Interviewer: The target is a DUF2185 domain-containing protein from Comamonadaceae.

Target sequence: MTWNFLQPRNLAVITTNRVVAGENEVLHVSHDEDDGGWQFLDGAAFAEADALVVGLGRMIDSDPTLAELADLPEGFVAKRRSKSDAWVRERRV

Starting nanobody, numbered sequentially: QVQLQESGGGLVQAGESLRLSCAASGGISSFYGLGWFRQAPGKEREFVASIFRDRPNTYAMDFVKGRFTISRDNSKNTLYLQMNSLKPEDTAVYYCAAKNRRSLSWVESGIDYWGQGTQVTVSS

Folding the sequences together gives this model.
Amino acid sequence: MTWNFLQPRNLAVITTNRVVAGENEVLHVSHDEDDGGWQFLDGAAFAEADALVVGLGRMIDSDPTLAELADLPEGFVAKRRSKSDAWVRERRV
Amino acid sequence: QVQLQESGGGLVQAGESLRLSCAASGGISSFYGLGWFRQAPGKEREFVASIFRDRPNTYAMDFVKGRFTISRDNSKNTLYLQMNSLKPEDTAVYYCAAKNRRSLSWVESGIDYWGQGTQVTVSS
């Protein structure tokens, strides 16, 4: 598949242990305005102890539906109710 | 002017350990985040591990987790990277980095200061 992100596959991104374990789906994605970082989260409350750092390419390989968000601008979040639902994008306030 | 200076690099055999140090001329406690990056020949520089002033946990990329440990000693103004079970794939120039941003993310454009780098070479 074509790599459509401007960022490289080895960009370090934030996710959670439950997402990596396959226990929860990615339902909330943010492209942060502060430093251009990315977070791939399940939308549940999580402690910092649950946060993991992985490569962007690993996230996309594990869930190709995330590739749709390659053009999510800095300062935006994308949310969906389930993996089968469409993303809804909004500017973070 | 803040300056970061790495040391402790060298040539080792696979399976051996090294500890890298990074001395900060303004004191390491003045930064929110401290981290290590590495750049192998012909590759883009990549994040390795980070530690934050006001957070209880450290963070590391999957490919080093369990082998590399980041730590800090505020009394010595020094950031460390303990590298165990080294592999030839760990061969790179290692850089320390510091930022005042509170985000857990380590995008290079958000990093305020870089060290000069120290070479680590792991022979098979």

Designer: All the structures and binding effects here are computed predictions, not measurements.

Interviewer: How does Gly110→Pro, in the nanobody's CDR3, affect the favourability of binding?

Designer: It is predicted to fall sharply. Gly110 only grazes the target's Asp35, yet with proline no reliable bound arrangement emerges. Proline restricts the backbone and lacks an amide hydrogen, so it may disrupt the loop's shape. The starting design remains the parent.

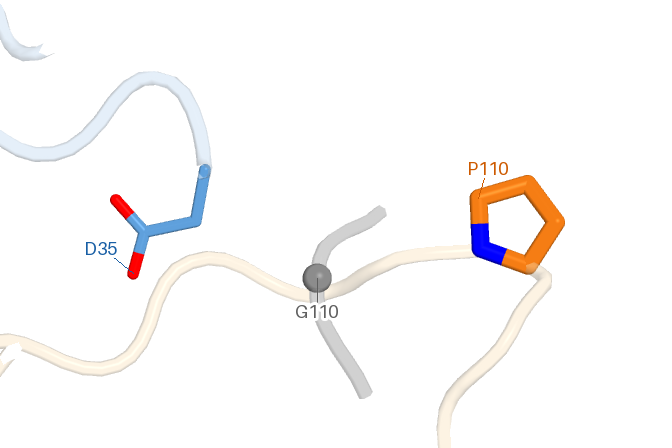
Gly110→Pro overlaid on the parent's pose near target Asp35, with the old side chain gray, the new one orange and target residues blue. Throughout, dashed lines are the polar contacts of just the one model drawn; the text goes by what most predictions agree on, which may be fewer bonds.

Interviewer: How does Tyr59→Ser in CDR2 change binding?

Designer: It erodes predicted binding. Tyrosine hydrogen-bonds to the backbone of target Glu48 and rests against Ala51 and Val53, while serine keeps only Val53. Elsewhere, the nanobody's Ser105 gains a hydrogen bond to target Asp35, and its Glu44 leaves target Pro8. Serine probably covers too little of this surface, and the parent stays.

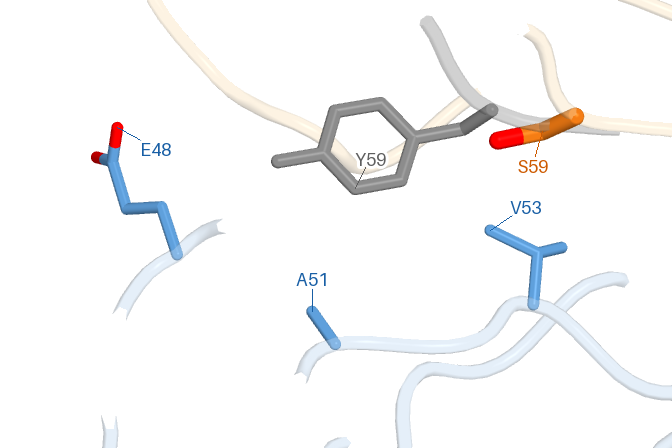
Tyr59→Ser beside target Glu48, Ala51 and Val53.

Interviewer: Where does the Ser105→Lys variant, in CDR3, land relative to the parent?

Designer: On par in the predictions, so it isn't kept. Serine only skims the target, whereas lysine lies against target Ile14 and Gly37 and forms salt bridges with Asp32, Asp34 and Asp35. The cost of stripping water from those charges may cancel their attraction.

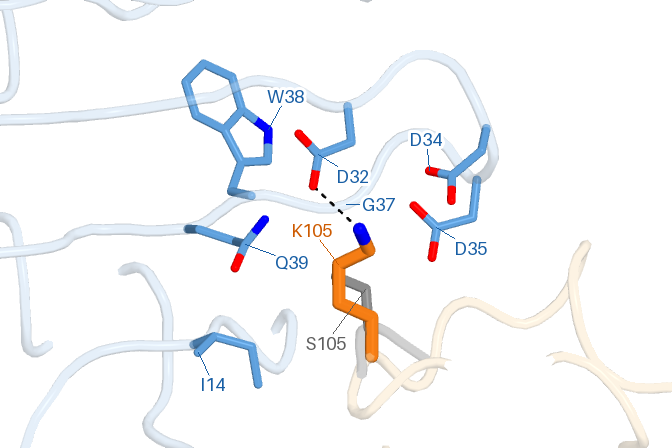
Ser105→Lys among target Ile14, Asp32, Asp34, Asp35 and Gly37.

Interviewer: Does Gly110→Arg undermine what the parent does well?

Designer: No, it is predicted to build on it, and this variant becomes the parent. Where glycine offered almost nothing, arginine hydrogen-bonds to the backbone of target Glu33 and Asp34, lies against Asp35 and forms a salt bridge with Glu74. Its long, positive side chain has several hydrogen-bond donors, which seems to suit these acidic loops. The nanobody's Ser105 also engages target Asp35, while its Val107 lets go of that residue.

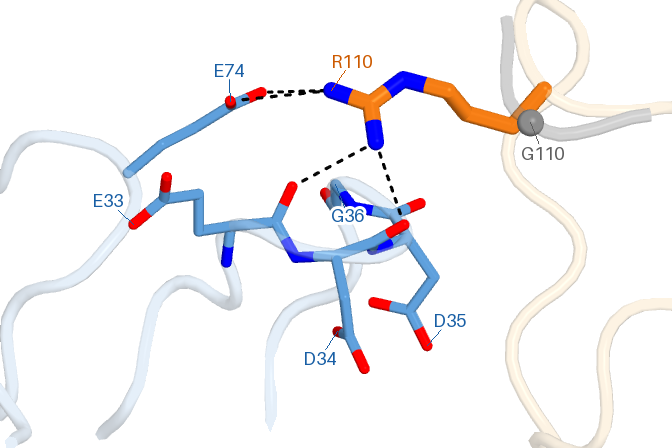
Gly110→Arg with target Glu33, Asp34, Asp35 and Glu74.

Interviewer: What happens to the favourability of binding with Arg101→Ser, also in CDR3?

Designer: It is essentially unaffected in the model. Arginine hydrogen-bonds to the backbone of target Asp34 and touches Asp34 and Asp35; serine makes no lasting contact. The nanobody's Tyr59 also slips off target Ala51. Arg101 apparently contributes little overall, though the parent retains it.

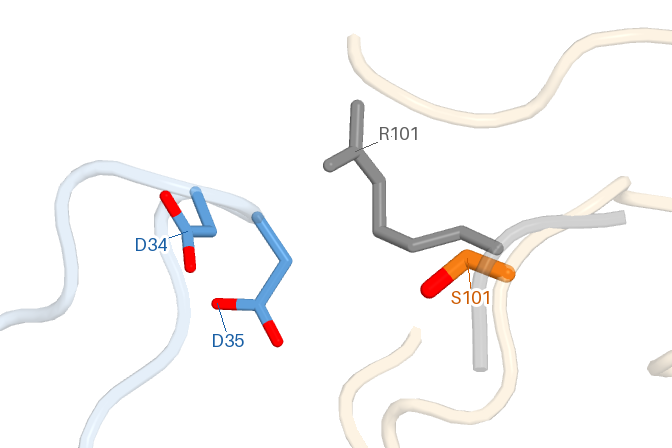
Arg101→Ser near target Asp34 and Asp35.

Interviewer: How do Arg55→Glu in CDR2 and Val107→Pro in CDR3 together change binding?

Designer: They severely erode predicted binding, leaving no trustworthy pose, and both are dropped. In the parent, Arg55 forms a salt bridge with target Glu48, and Val107 rests on target Gly36. Glutamate would put like charges together, and proline could distort CDR3, but the pair doesn't reveal which matters more.

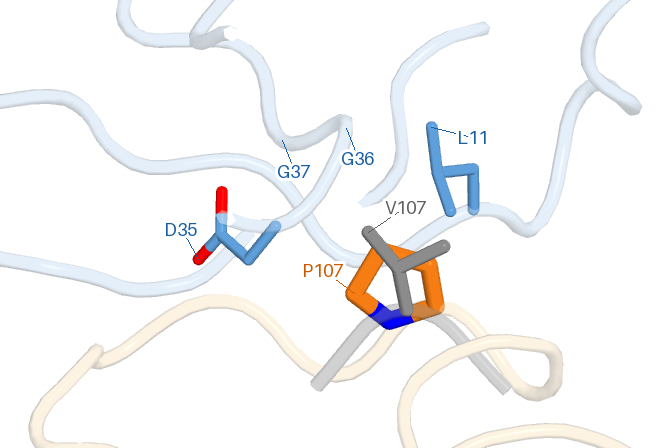
Val107→Pro, one of the two mutations, near target Leu11, Asp35 and Gly36.

Interviewer: Where does Val107→Arg land on its own?

Designer: Far below the parent in the predictions, so valine stays. Arginine keeps the contact with target Gly36, adds hydrogen bonds to that residue's backbone and to His31, and forms a salt bridge with Glu74. Those contacts don't explain the loss. One possibility is competition with the nanobody's Arg110, which already pairs with target Glu74.

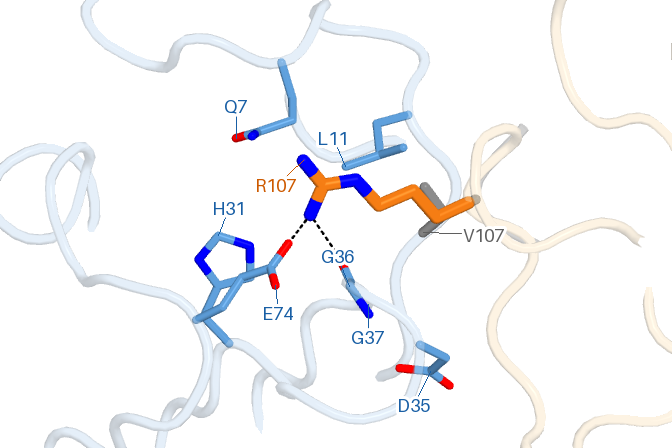
Val107→Arg with target His31, Gly36 and Glu74.

Interviewer: Does Tyr59→Gly undermine the parent's hold?

Designer: Yes, the predicted damage is large, and it is discarded. Tyrosine's contacts with target Glu48 and Ala51 vanish, and glycine hardly reaches Val53. The nanobody's Met61 and Asp62 gain contact with target Gly55 and Arg58, respectively, without making up for it. Removing the side chain probably leaves a gap and may loosen the backbone.

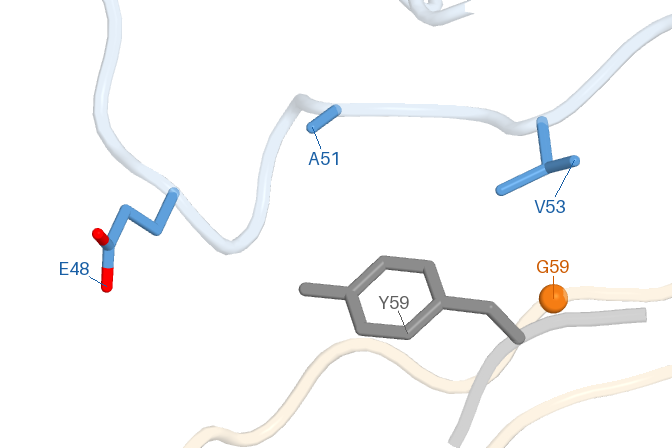
Tyr59→Gly beside target Glu48, Ala51 and Val53.

Interviewer: How does Tyr59→Gln affect the favourability of binding?

Designer: The computed effect is negligible, and tyrosine stays. Of tyrosine's three partners, glutamine keeps only target Val53, just as serine did. Its greater length may cover the surface better, though the contacts alone don't separate the two. The hydrogen bond to target Glu48 looks dispensable.

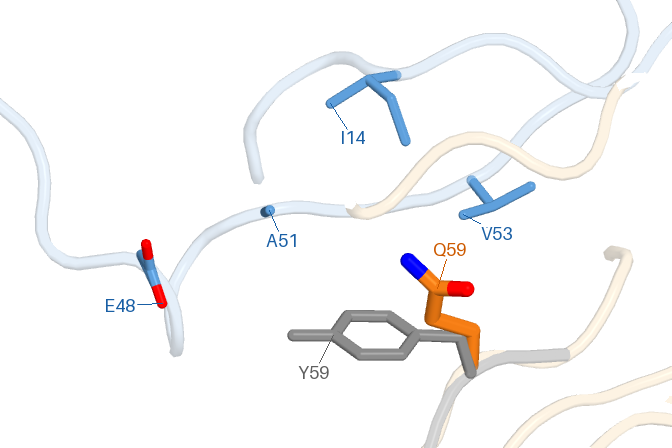
Tyr59→Gln near target Ile14, Glu48, Ala51 and Val53.

Interviewer: Briefly, what does Ser105→Gly do to binding?

Designer: It boosts predicted binding, giving a new parent. Serine hydrogen-bonds to target Asp35 and sits against it; glycine bonds to Asp35 through its own backbone. Elsewhere, the nanobody's Glu46 loses contact with target Asn10. Glycine permits backbone angles that other residues resist, so it may let the loop settle against the aspartate with less strain.

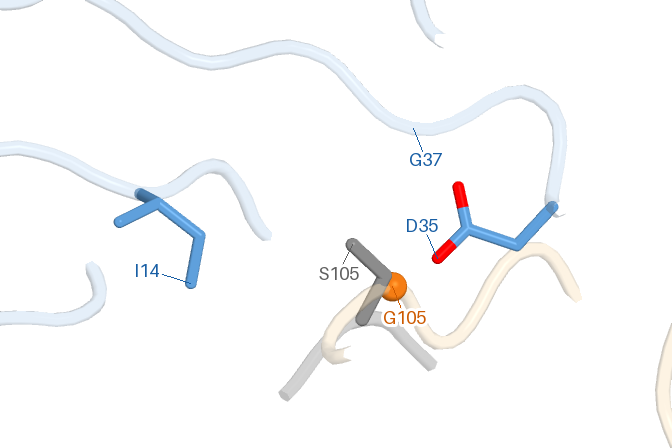
Ser105→Gly near target Ile14, Asp35 and Gly37.

Interviewer: Where does a variant with both Tyr59→Gly and Gly105→Asp land?

Designer: Far below the parent, with no dependable predicted pose, so neither is kept. The parent's Tyr59 engages target Glu48 and Val53, and its Gly105 bonds to target Asp35. Aspartate could be repelled there, but Tyr59→Gly was already very damaging alone, so aspartate's share is unknown.

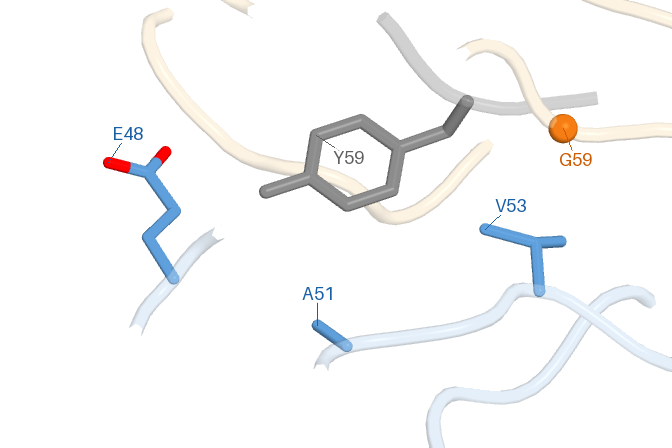
Tyr59→Gly, one of the two mutations, beside target Glu48, Ala51 and Val53.

Interviewer: Does Val107→Leu undermine the parent?

Designer: No, it is expected to keep pace, without replacing it. Valine rests on target Gly36, while the longer leucine meets target Leu11 instead. That looks like an even trade of modest nonpolar contacts.

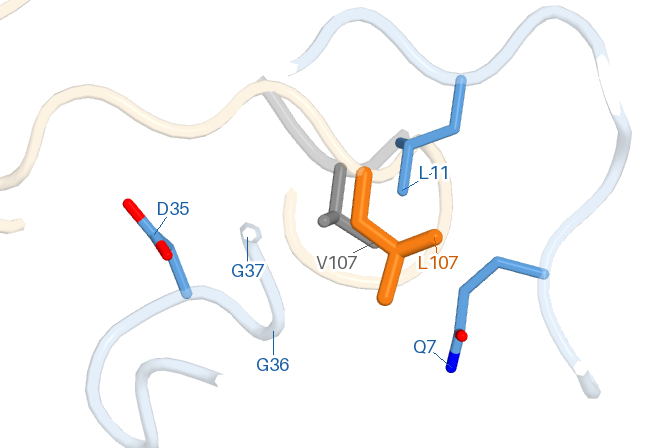
Val107→Leu near target Leu11 and Gly36.

Interviewer: How is the favourability of binding affected by Tyr59→Leu with Arg101→Ile?

Designer: The prediction barely moves, and the parent stands. Leucine keeps tyrosine's contact with target Val53 but loses the hydrogen bond to Glu48. Isoleucine gives up arginine's bond to the backbone of target Asp34 and merely brushes that residue. This fits the earlier signs that neither bond is essential.

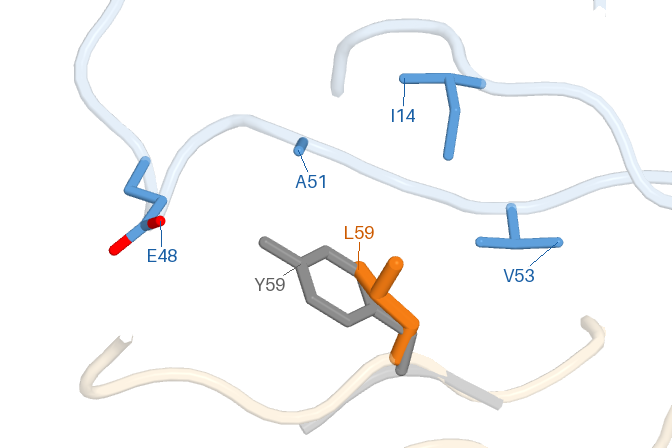
Tyr59→Leu, one of the two mutations, near target Ile14, Glu48 and Val53.

Interviewer: And how does Arg101→Leu alone change binding?

Designer: It leaves predicted binding much as is, and isn't adopted. Leucine lies against target Asp34 and Asp35 in place of arginine's hydrogen bond to the Asp34 backbone. Despite its acidic neighbours, this position seems to need no positive charge.

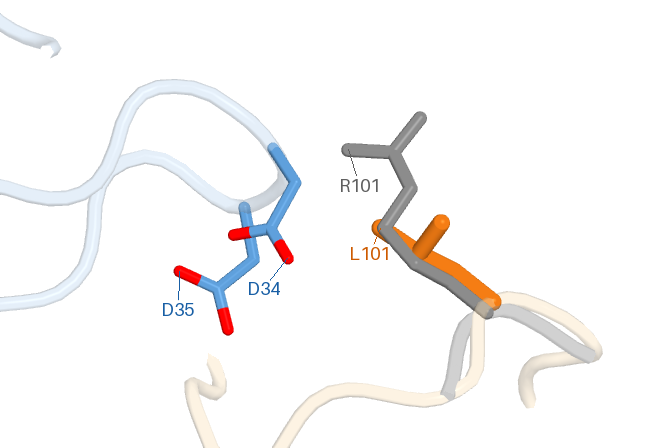
Arg101→Leu beside target Asp34 and Asp35.

Interviewer: Where does Leu104→Ile, in CDR3, land?

Designer: Level with the parent in the model, so leucine stays. Both side chains meet target Ile14, and isoleucine's backbone adds a hydrogen bond to Asp35. The nanobody's Tyr59 and Lys65 also pick up target Ile14 and Leu52, respectively. These additions bring no clear gain; either isomer seems to supply the hydrophobic contact.

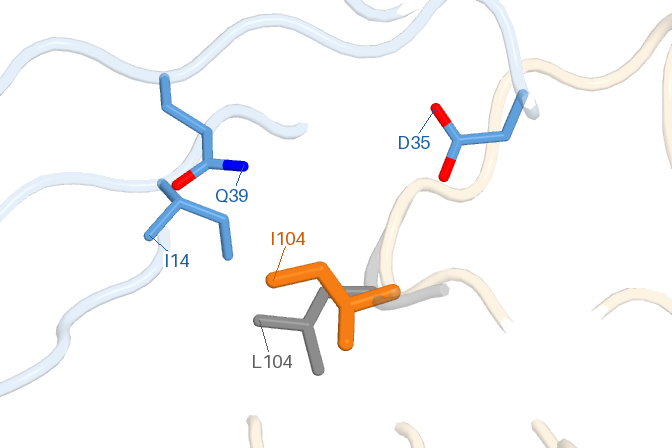
Leu104→Ile with target Ile14 and Asp35.

Interviewer: Do Tyr59→Trp and Arg101→Val together undermine what the parent does well?

Designer: No, they are predicted to build on it, and both enter the new parent. Tryptophan gives up tyrosine's hydrogen bond but spreads across target Ile14, Glu48, Ala51 and Val53. Valine loses arginine's bond to target Asp34 and scarcely touches it. Elsewhere in the nanobody, Asn57 gains a hydrogen bond to target Glu48, Lys99 a salt bridge with target Asp35, and Val107 a contact with target Leu11. A broad ring on a largely nonpolar patch is a plausible explanation, given how tolerant position 101 has been, but no variant isolates tryptophan.

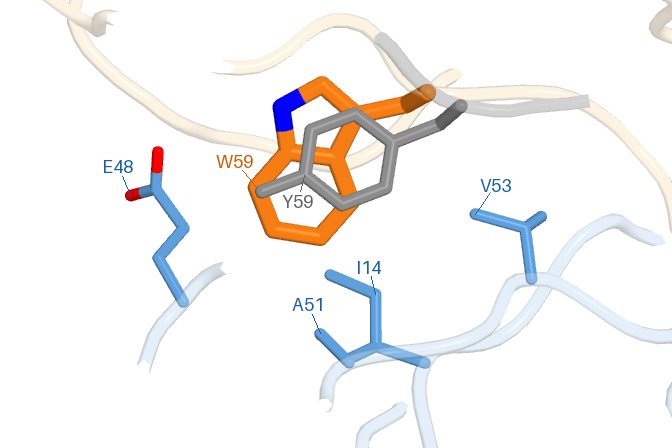
Tyr59→Trp, one of the two mutations, with target Ile14, Glu48, Ala51 and Val53.

Interviewer: What do Ser103→Tyr and Arg110→Tyr, both in CDR3, do to the favourability of binding?

Designer: It drops steeply in the predictions, so the parent stays. Position 103 switches its hydrogen bond from target Asp35 to Asp34. Tyr110 lies along target Asp34, Asp35 and Gly36 and hydrogen-bonds to Glu74, but lacks arginine's salt bridge and bonds to the target backbone. Three more distant nanobody contacts go too: Arg45 with target Asn10, Asn57 with target Glu48, and Trp59 with target Ile14. Lost charge and added bulk could both contribute.

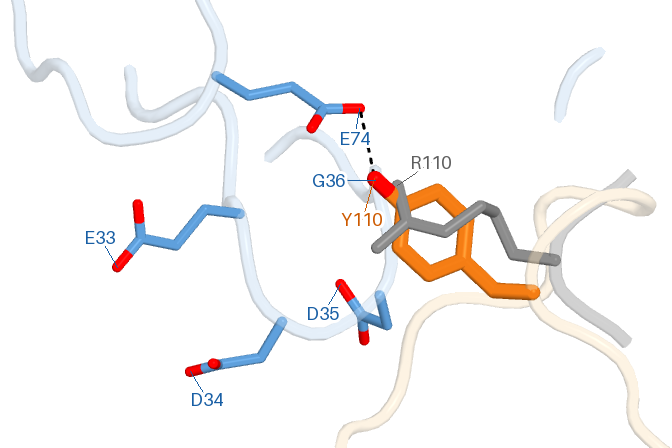
Arg110→Tyr, one of the two mutations, with target Asp34, Asp35, Gly36 and Glu74.

Interviewer: How does Asn57→Thr in CDR2, together with Arg110→Gly, change binding?

Designer: The pair greatly weakens predicted binding and is set aside. Threonine loses asparagine's hydrogen bond to target Glu48, only skimming Glu48 and Ala49. Glycine retains none of arginine's contacts, and the backbone of the nanobody's Leu104 stops bonding to target Asp35. Undoing the earlier gain at 110 probably matters, but threonine's part can't be separated.

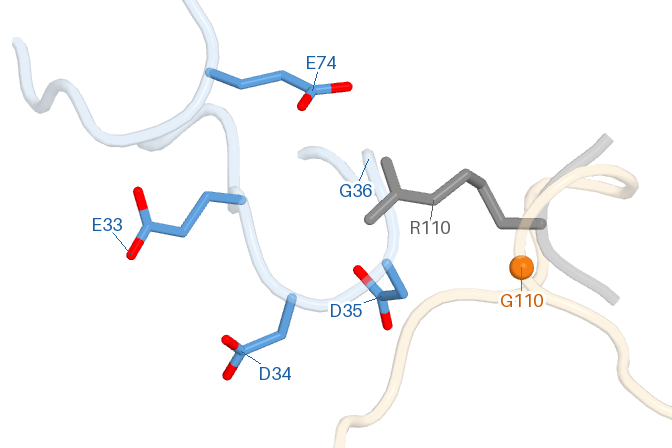
Arg110→Gly, one of the two mutations, near target Glu33, Asp34, Asp35 and Glu74.

Interviewer: Where does Arg110→His land relative to the parent?

Designer: Below it in the predictions, so arginine stays. Histidine touches target Asp35 and Gly36 and hydrogen-bonds to Glu74, but loses the salt bridge and the bonds to the Glu33 and Asp34 backbone. The nanobody's Arg45, Asn57 and Trp59 shed the same contacts as in the double-tyrosine variant. Shorter and mostly neutral, histidine seems unable to span both acidic loops as arginine does.

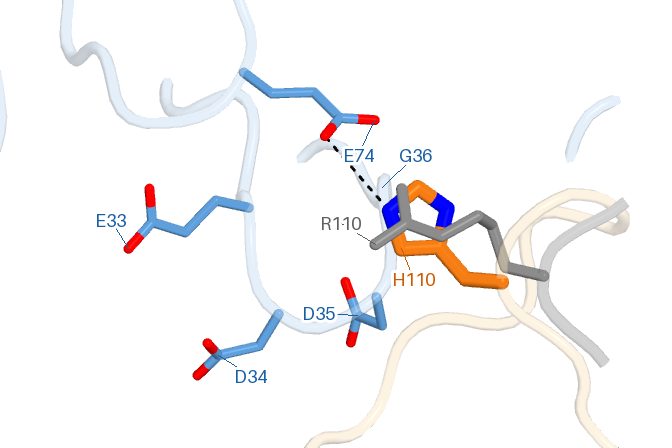
Arg110→His with target Glu33, Asp34, Asp35, Gly36 and Glu74.

Interviewer: Which design is best overall?

Designer: The one carrying Tyr59→Trp, Arg101→Val, Ser105→Gly and Gly110→Arg. It is predicted to bind far better than the start, with a confidently modelled interface.

Final sequence: QVQLQESGGGLVQAGESLRLSCAASGGISSFYGLGWFRQAPGKEREFVASIFRDRPNTWAMDFVKGRFTISRDNSKNTLYLQMNSLKPEDTAVYYCAAKNVRSLGWVESRIDYWGQGTQVTVSS

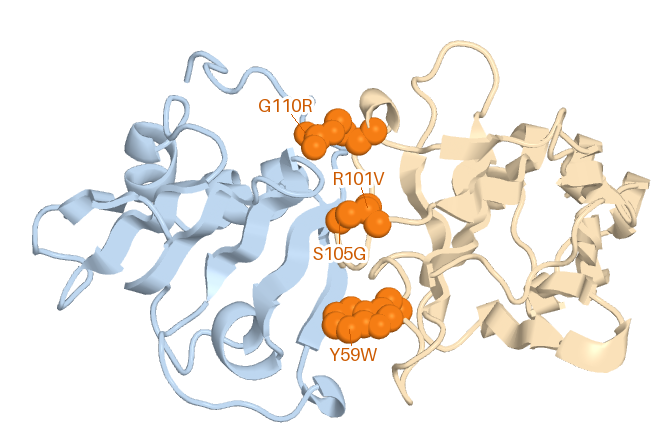
The final complex, with the target pale blue, the nanobody pale orange and side chains that differ from the start as orange spheres.

Interviewer: What does this target want from a binder?

Designer: At the target's acidic loops, the predictions favor arginine at nanobody position 110, reaching Glu74 and the backbone of Glu33 and Asp34. They favor glycine at 105, which joins Lys99, Ser103 and the Leu104 backbone in holding target Asp35. Position 101 is permissive.

Over target Ile14, Ala51 and Val53, they favor a substantial side chain at 59, with tryptophan in the best design. Leucine or isoleucine suits 104, and valine or leucine suits 107. The nanobody's Phe47 and Met61 cover target Ala12 and Val53, its Arg55 and Asn57 engage target Glu48, and its Asp62 pairs with target Arg58, though none of these five is varied alone.

The predictions argue against serine or glycine at 59, proline or histidine at 110, and arginine at 107. Extra salt bridges are no guarantee: even on this acidic surface, the modelled benefit of a positive charge depends on where it sits.